# A nanobody against an Oscillospiraceae acyl-CoA thioesterase

The target was an acyl-CoA thioesterase from Oscillospiraceae: MITSVFKLTVRGYELDSFGHVNNAVYLQYAEEAKWHFFSESKTLGVIEDLGLFPIILENKLRYMHELKMHDEVRIETTWSTKGKTLHFIHTIYNETENVKSCVVKGTIAFVDHERIMHDIPDELLQLEILQK

The starting nanobody, numbered sequentially along its chain, was: QVQLVESGGGLVQAGGSLRLSCAASGILSGINVMGWYRQAPGKERELVAGIPIRIDSPYYADSVKGRFTISRDNAKNTVYLQMNSLKPEDTAVYYCAAGRWFSGPPSYWGQGTQVTVSS

Predicted complex (target, then binder):
Amino acid sequence: MITSVFKLTVRGYELDSFGHVNNAVYLQYAEEAKWHFFSESKTLGVIEDLGLFPIILENKLRYMHELKMHDEVRIETTWSTKGKTLHFIHTIYNETENVKSCVVKGTIAFVDHERIMHDIPDELLQLEILQK
Amino acid sequence: QVQLVESGGGLVQAGGSLRLSCAASGILSGINVMGWYRQAPGKERELVAGIPIRIDSPYYADSVKGRFTISRDNAKNTVYLQMNSLKPEDTAVYYCAAGRWFSGPPSYWGQGTQVTVSS
């Protein structure tokens, strides 16, 4: 099983008044992991050059354990395809405490300027991480 | 709630250079990417370049790679497009755009600035 990996350290501005990462920030972490994937694969420009834009259709989060100031975070992302949609599972680990912190599952579609759904670009389908 | 103002367009001879600027103002918390698109007469609007606000990962349409450079000044909420080795095919109205990547096409657009490249 091929996964992409992204790492970060919790920043002070992400905390709530109790010193824990705000629940909404987990979606921001998931977004950073996605940007890392598309940037590393050099597909950001390719998608938009085709006149297409990714759009998240669904996020489902399950919170398991807190993240605190200076915790080391590892995000492992599994990617798969189904029809015209790209599916993701982000598993967010608290590496400082060696526990799973959150799982974020969802789907991405590719739409044009009129928000009409198109097939997943072939350039993405050629990536090893998306091939079975 | 985001206003985008372009400047720097004009007429230039082939092989020349121009620098476009786009200043963003208003409620900026909802955007995480800015970029440039262009539209020539009779053609659809197309990507030129984009740049995320939080990470240094600019991206380009194939047609401009190696000739155009996008950059940003986060203190001024301004992005720049340095256009070198201009060709007549680069003639278009250039639009600044801003939005949230992963939420579809950009939500905010400038009024556009004309770039004309003469032979």

Every structure and every effect on binding described here was predicted by computation, not measured.

## CDR3 and the patch around target F38

The first mutant, F102R, was predicted to bind far more loosely than its parent, the starting design. The binder's F102, in CDR3, had sat among target E31, K34, W35, F38, P54, I56 and I108, with its backbone hydrogen-bonded to that of I56. With arginine there, no reliable binding mode emerged. We can infer that this largely hydrophobic patch suited a flat, nonpolar ring much better than a charge. The phenylalanine stayed.

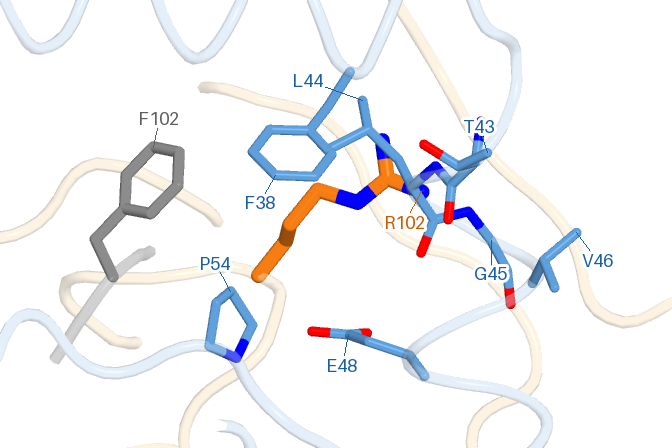
F102R is laid onto the parent's pose near target F38, L44, E48 and P54, with the old side chain gray, the new one orange and target residues blue. The close-ups each come from a single predicted structure, whose polar contacts are dashed; some don't hold up in repeat predictions, and the text doesn't count them.

## CDR1 beside target W35

When N32D was introduced into CDR1, the modelled complex was tighter. The asparagine had hydrogen-bonded to target E31 and leaned against target W35. Aspartate kept the W35 packing and added a hydrogen bond to that residue, although it brought a negative charge close to E31. Elsewhere, binder W101 reached target I47, while binder L47 lost target G45 and binder F102 lost target I108. Perhaps the new contacts outweighed the repulsion and the losses. This mutant became the parent.

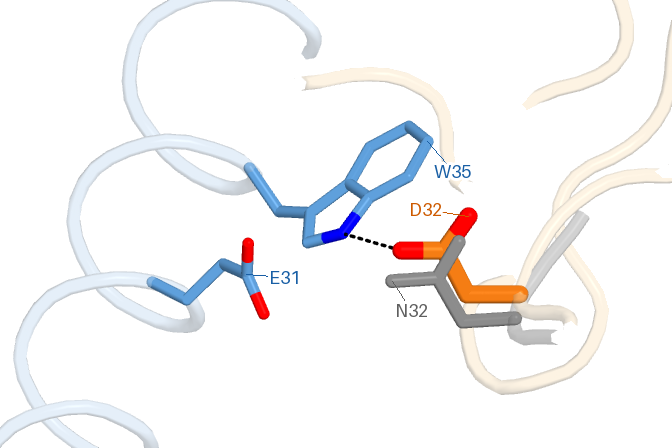
N32D is shown with target E31 and W35.

In the predictions, the neighbouring replacement V33A appeared to compromise binding severely. Valine and alanine alike only grazed target W35, so direct contact did not explain it. Next door, however, binder D32 lost its hold on W35, and the framework's Y37 came off target F53. The valine may have been holding CDR1 in shape, and it was retained.

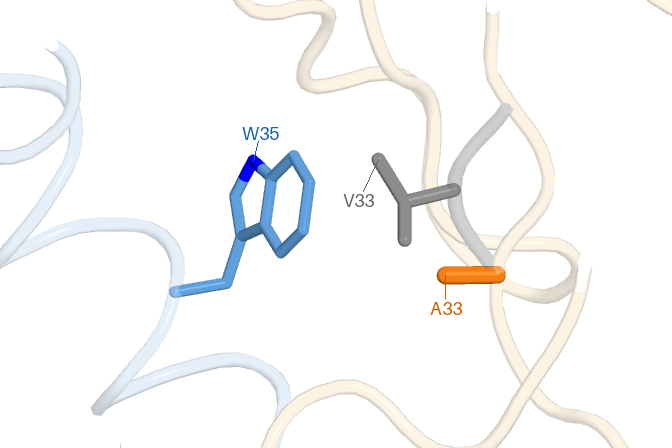
V33A is shown beside target W35.

## CDR2 and target L44 to E48

Y59R likely made the nanobody a far looser binder than the parent, according to the calculation. In CDR2, Y59 had lain across target L44, G45 and E48 and hydrogen-bonded to E48. Arginine formed a salt bridge with E48 and touched target W35 and L44, but gave up G45, and binder D32 again lost W35. Notice that the salt bridge did not rescue it: the fit of the ring seemed to matter more than matching the charge.

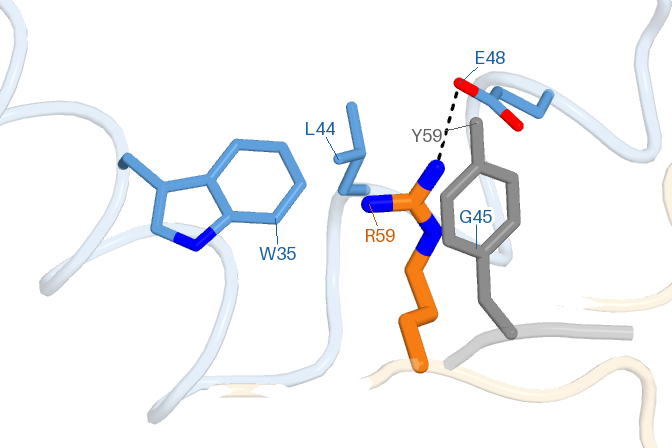
Y59R is shown with target W35, L44, G45 and E48.

## CDR3 and CDR1, from the target's strand to its helix

When G104M was introduced into CDR3, the predicted complex was far weaker. The glycine had made a backbone-to-backbone hydrogen bond with P54, in a target strand, and the methionine mutant could not be placed with confidence. Such a close approach of main chains probably left no room for a large side chain.

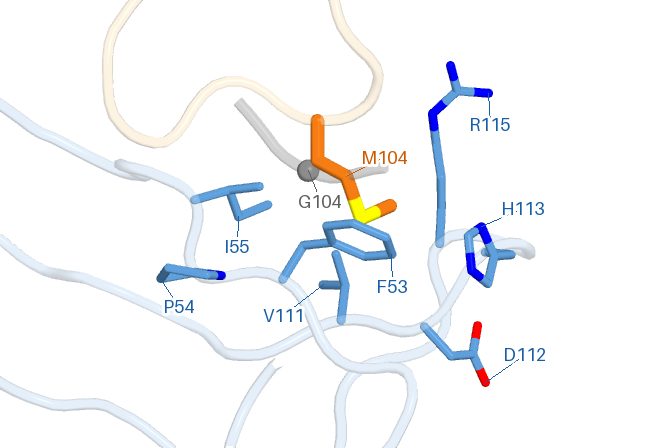
G104M is shown with target F53, P54, I55, H113 and R115.

The double replacement D32F/W101F appeared to cut computed binding sharply. In CDR1, phenylalanine rested against target E31, E32 and W35 but lacked aspartate's hydrogen bond to W35. In CDR3, the smaller ring still met target W35, F38, L44 and P54, but lost I47 and had no donor for the hydrogen bond to E48. Each replacement removed a polar interaction, and we cannot divide the blame between them.

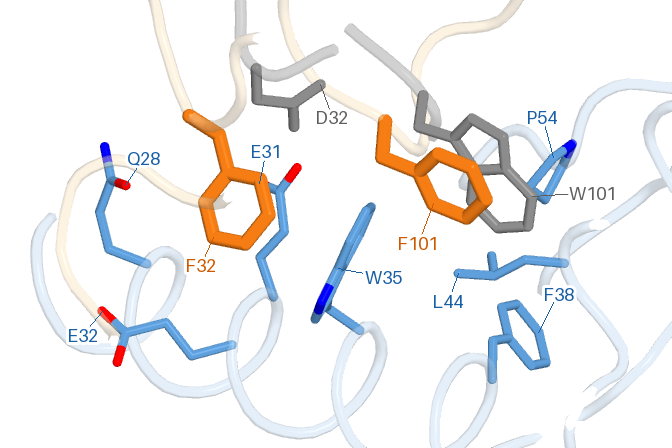
D32F/W101F is shown with target E31, E32, W35, F38, L44 and P54.

P105G was expected to make the nanobody a much looser binder than the parent. This CDR3 proline had nestled against target F53, H113 and R115, whereas glycine only brushed F53. Removing the ring took away packing surface and probably loosened the loop as well. The parent still carried N32D alone.

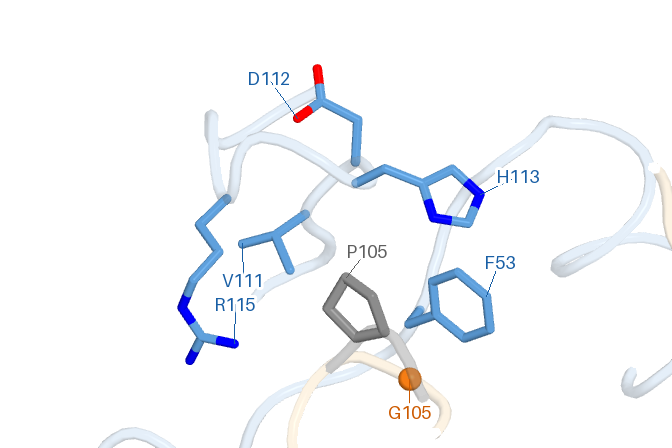
P105G is shown with target F53, V111, D112, H113 and R115.

When R100S/W101Y was introduced into CDR3, the computed complex was tighter. Binder R100 had formed a salt bridge with target E31, while serine made no lasting contact. At position 101, tyrosine kept target W35, L44 and P54, gave up F38 and I47, and now lay against E48 as well as hydrogen-bonding to it. Binder L47 regained target G45, but binder Y37 and Y59 lost their hydrogen bonds to E48, as did binder D32 to W35.

So the prediction improved even as polar contacts disappeared. Tyrosine may have fitted better beside E48, although this pair alone could not tell us which replacement helped. Both joined N32D in the new parent.

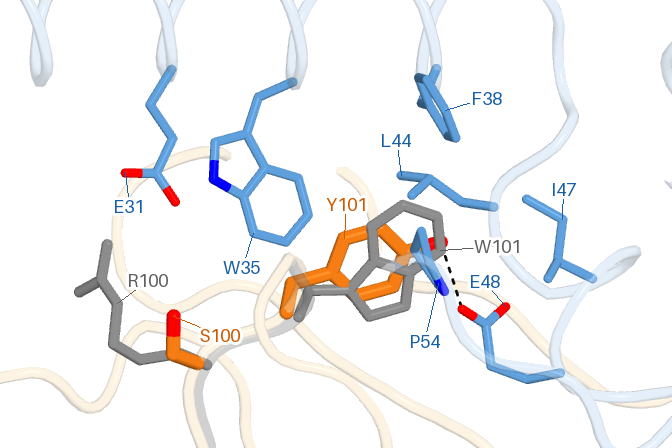
R100S/W101Y is shown with target E31, W35, F38, L44, I47, E48 and P54.

By the calculation, G99F/S103Y appeared to damage binding badly. In the parent's CDR3, G99 had no persistent target contact, and S103 made a backbone hydrogen bond with target R115. With aromatic rings at both sites, no dependable bound arrangement was found. The added bulk may have distorted the loop, and neither replacement was kept.

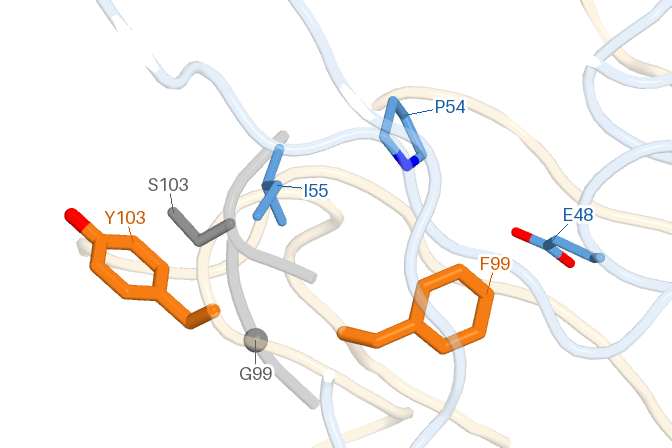
G99F/S103Y is shown with target E48, P54 and I55.

## The loops and the framework contacts

Y59N likely left the nanobody far looser on the modelled target than the parent was. The short amide in CDR2 still reached target L44, but no longer G45 or E48. The framework also slipped: binder Y37 left target F53, and binder L47 left target G45 and D49. New hydrogen bonds elsewhere did not compensate, suggesting again that the broad tyrosine ring helped seat this side of the binder.

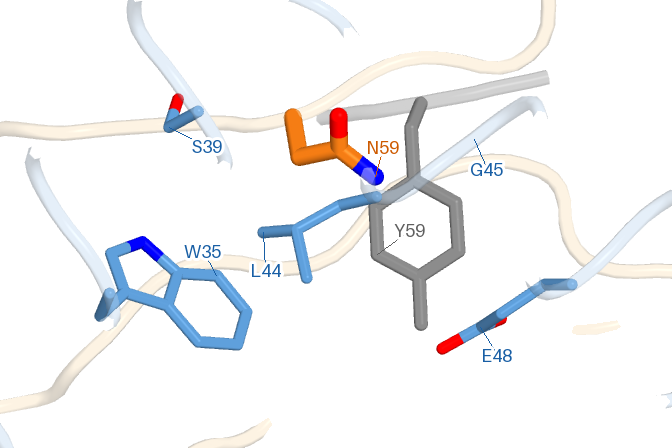
Y59N is shown with target W35, S39, L44, G45 and E48.

With S103M/P105W in CDR3, the predicted complex was much weaker. Methionine lost the backbone hydrogen bond with target R115 and only skimmed target P54. Tryptophan, for all its size, made just glancing contact with target E48 and F53, where proline had engaged F53, H113 and R115. The same framework contacts went too. This stretch of the loop seemed to prefer compact residues, though either replacement could have been responsible.

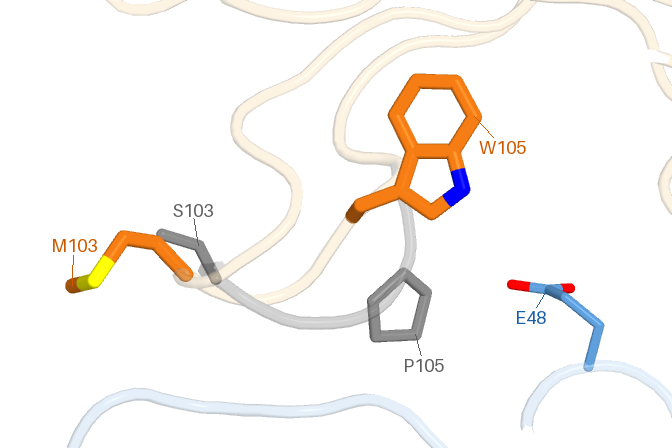
S103M/P105W is shown near target E48, with the parent laid onto the mutant's pose.

D32E/S57N appeared to compromise predicted binding heavily. In CDR1, the longer glutamate remained near the like charge of target E31 but lost aspartate's packing against W35. In CDR2, serine's hydrogen bond to target S39 gave way to packing and a backbone hydrogen bond between asparagine and target W35. The framework slipped as before. Even modest lengthening may have disturbed the fit, at one site or both.

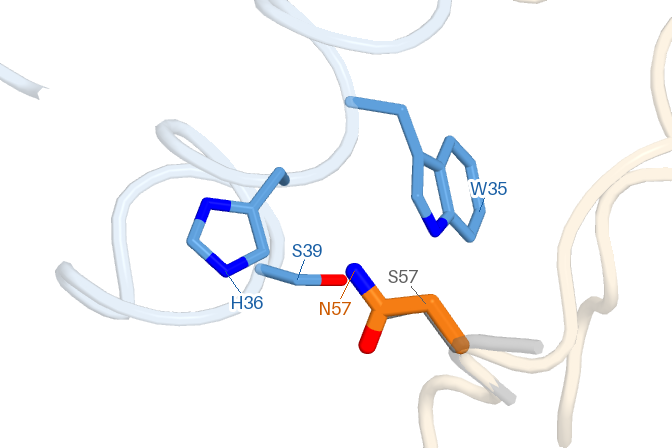
S57N is shown with target W35, H36 and S39, with the parent laid onto the mutant's pose.

## CDR3 beside target I56

S103Y on its own was predicted to give a far looser binder than the parent. Locally it looked like a gain: tyrosine kept the backbone hydrogen bond with target R115, hydrogen-bonded to target E31 and touched target I56. Yet binder Y37 again lost target F53, and binder L47 lost target G45 and D49, so accommodating the ring may have unseated the framework. This replacement was therefore harmful without G99F, whose own effect remained unknown.

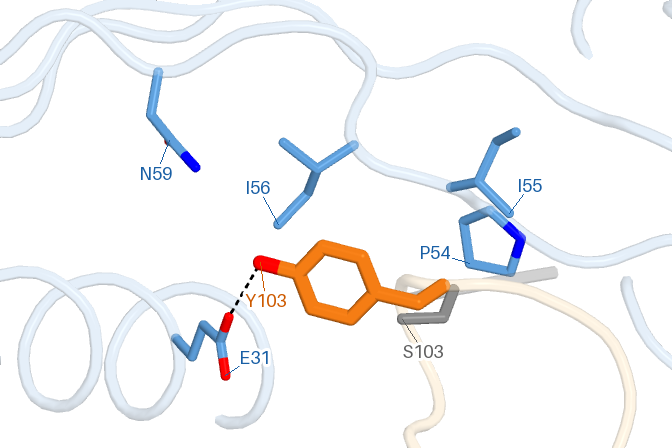
S103Y is shown with target E31, P54, I55, I56 and N59.

When F102Y was introduced, the modelled complex was far weaker. The parent's phenylalanine was surrounded by target K34, W35, F38, P54, I56 and I108, and merely adding a hydroxyl left no convincing binding mode. Taken with F102R, that suggested a snug site with little tolerance for extra length or polarity.

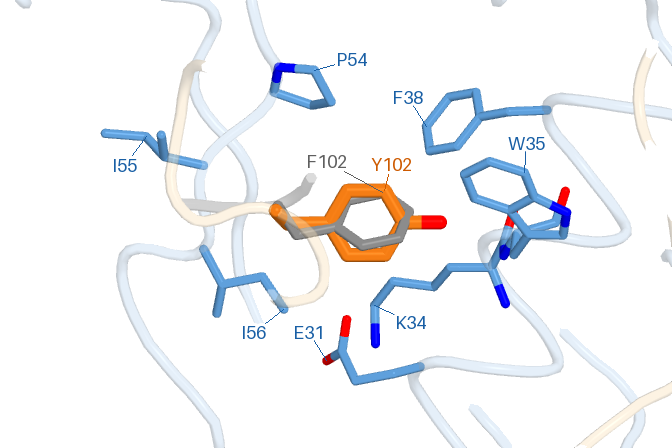
F102Y is shown with target K34, W35, F38, P54 and I56.

## CDR2 and CDR3 around target E48

In the computation, the CDR2 pair S57T/Y59E appeared to weaken binding greatly. Threonine traded serine's hydrogen bond to target S39 for a backbone hydrogen bond with target W35. Glutamate bonded to S39 instead and lay against W35 and L44, leaving target G45 and E48. The whole binder shifted, shedding framework contacts. Repulsion from E48 was a plausible cause, but the threonine may have contributed.

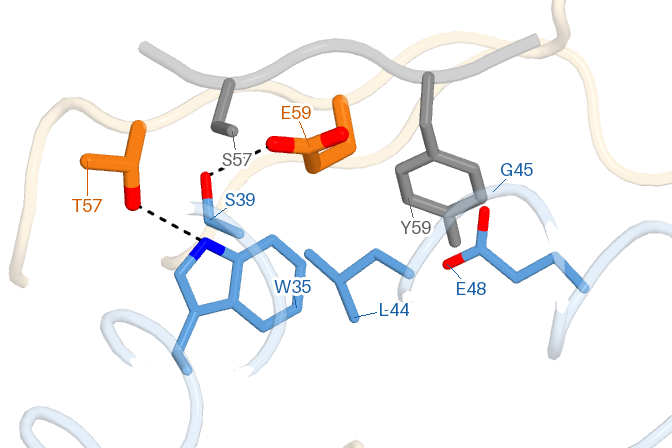
S57T/Y59E is shown with target W35, S39, L44, G45 and E48.

Y59D likely made the nanobody a much looser binder than the parent, going by the prediction. Tyrosine had covered target L44, G45 and E48, whereas the aspartate mutant had no trustworthy placement at all. A negative charge near E48 probably hurt, but remember that positive and neutral replacements had also fared poorly. What they all shared was the loss of the ring.

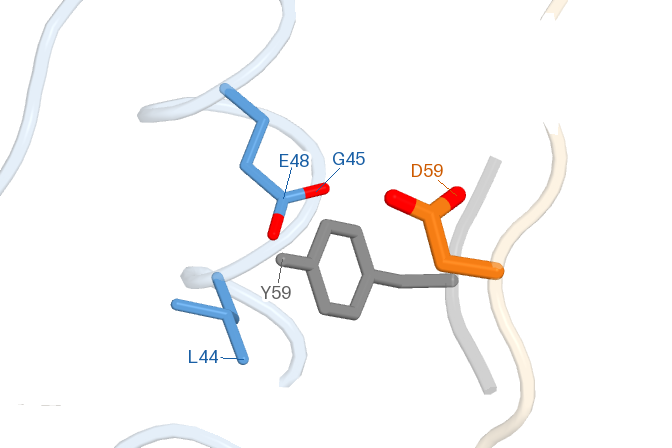
Y59D is shown with target L44, G45 and E48.

When Y101W put tryptophan back into CDR3, with S100 still present, the computed complex was far weaker. Tryptophan recovered target F38 but lost tyrosine's packing and hydrogen bond with target E48, which bonded to binder Y37 and Y59 instead. This separated the earlier pair: beside serine, tyrosine was much the better residue, plausibly because it engaged E48 directly. It did not show that R100S helped in itself. The parent kept Y101.

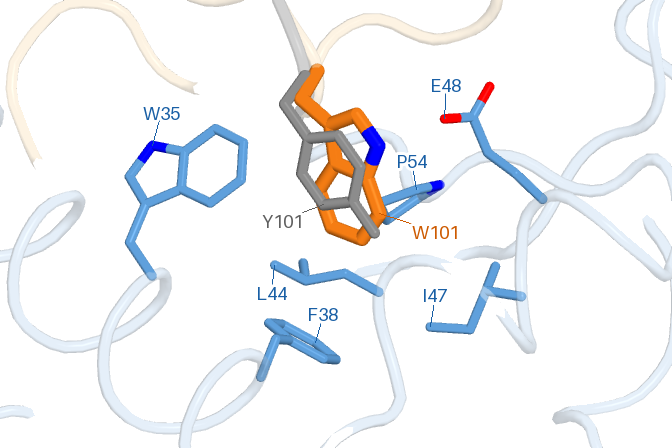
Y101W is shown with target W35, F38, L44, I47, E48 and P54.

## The whole interface

The best design carried N32D/R100S/W101Y. Its interface was modelled with confidence, and it was predicted to bind far better than the starting nanobody.

Its sequence was: QVQLVESGGGLVQAGGSLRLSCAASGILSGIDVMGWYRQAPGKERELVAGIPIRIDSPYYADSVKGRFTISRDNAKNTVYLQMNSLKPEDTAVYYCAAGSYFSGPPSYWGQGTQVTVSS

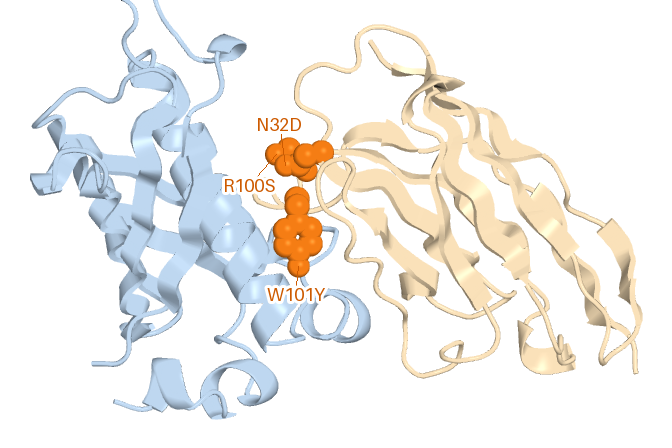
The whole final complex is shown with the target pale blue, the binder pale orange and the side chains that differ from the start as orange spheres.

So what did this target want from a binder? The predictions favored an aromatic core: phenylalanine at binder position 102 for the hydrophobic site around target W35, F38 and I56, tyrosine at 101 to lie against and hydrogen-bond with target E48, and tyrosine at 59 to cover target L44, G45 and E48. Along the target's strand and nearby loop, they favored the binder's compact S103, G104 and P105, which supplied backbone hydrogen bonds and close packing. In CDR1 they preferred aspartate at 32 and valine at 33. The best design had serines at 57 and 100, and needed no salt bridge to target E31.

The predictions argued against charge or a hydroxyl at binder position 102, bulk at 103 or 104, trimming 33 or 105, and removing the ring at 59. They also disfavored mutants that gained local contacts while pulling the framework's Y37 and L47 away from the target.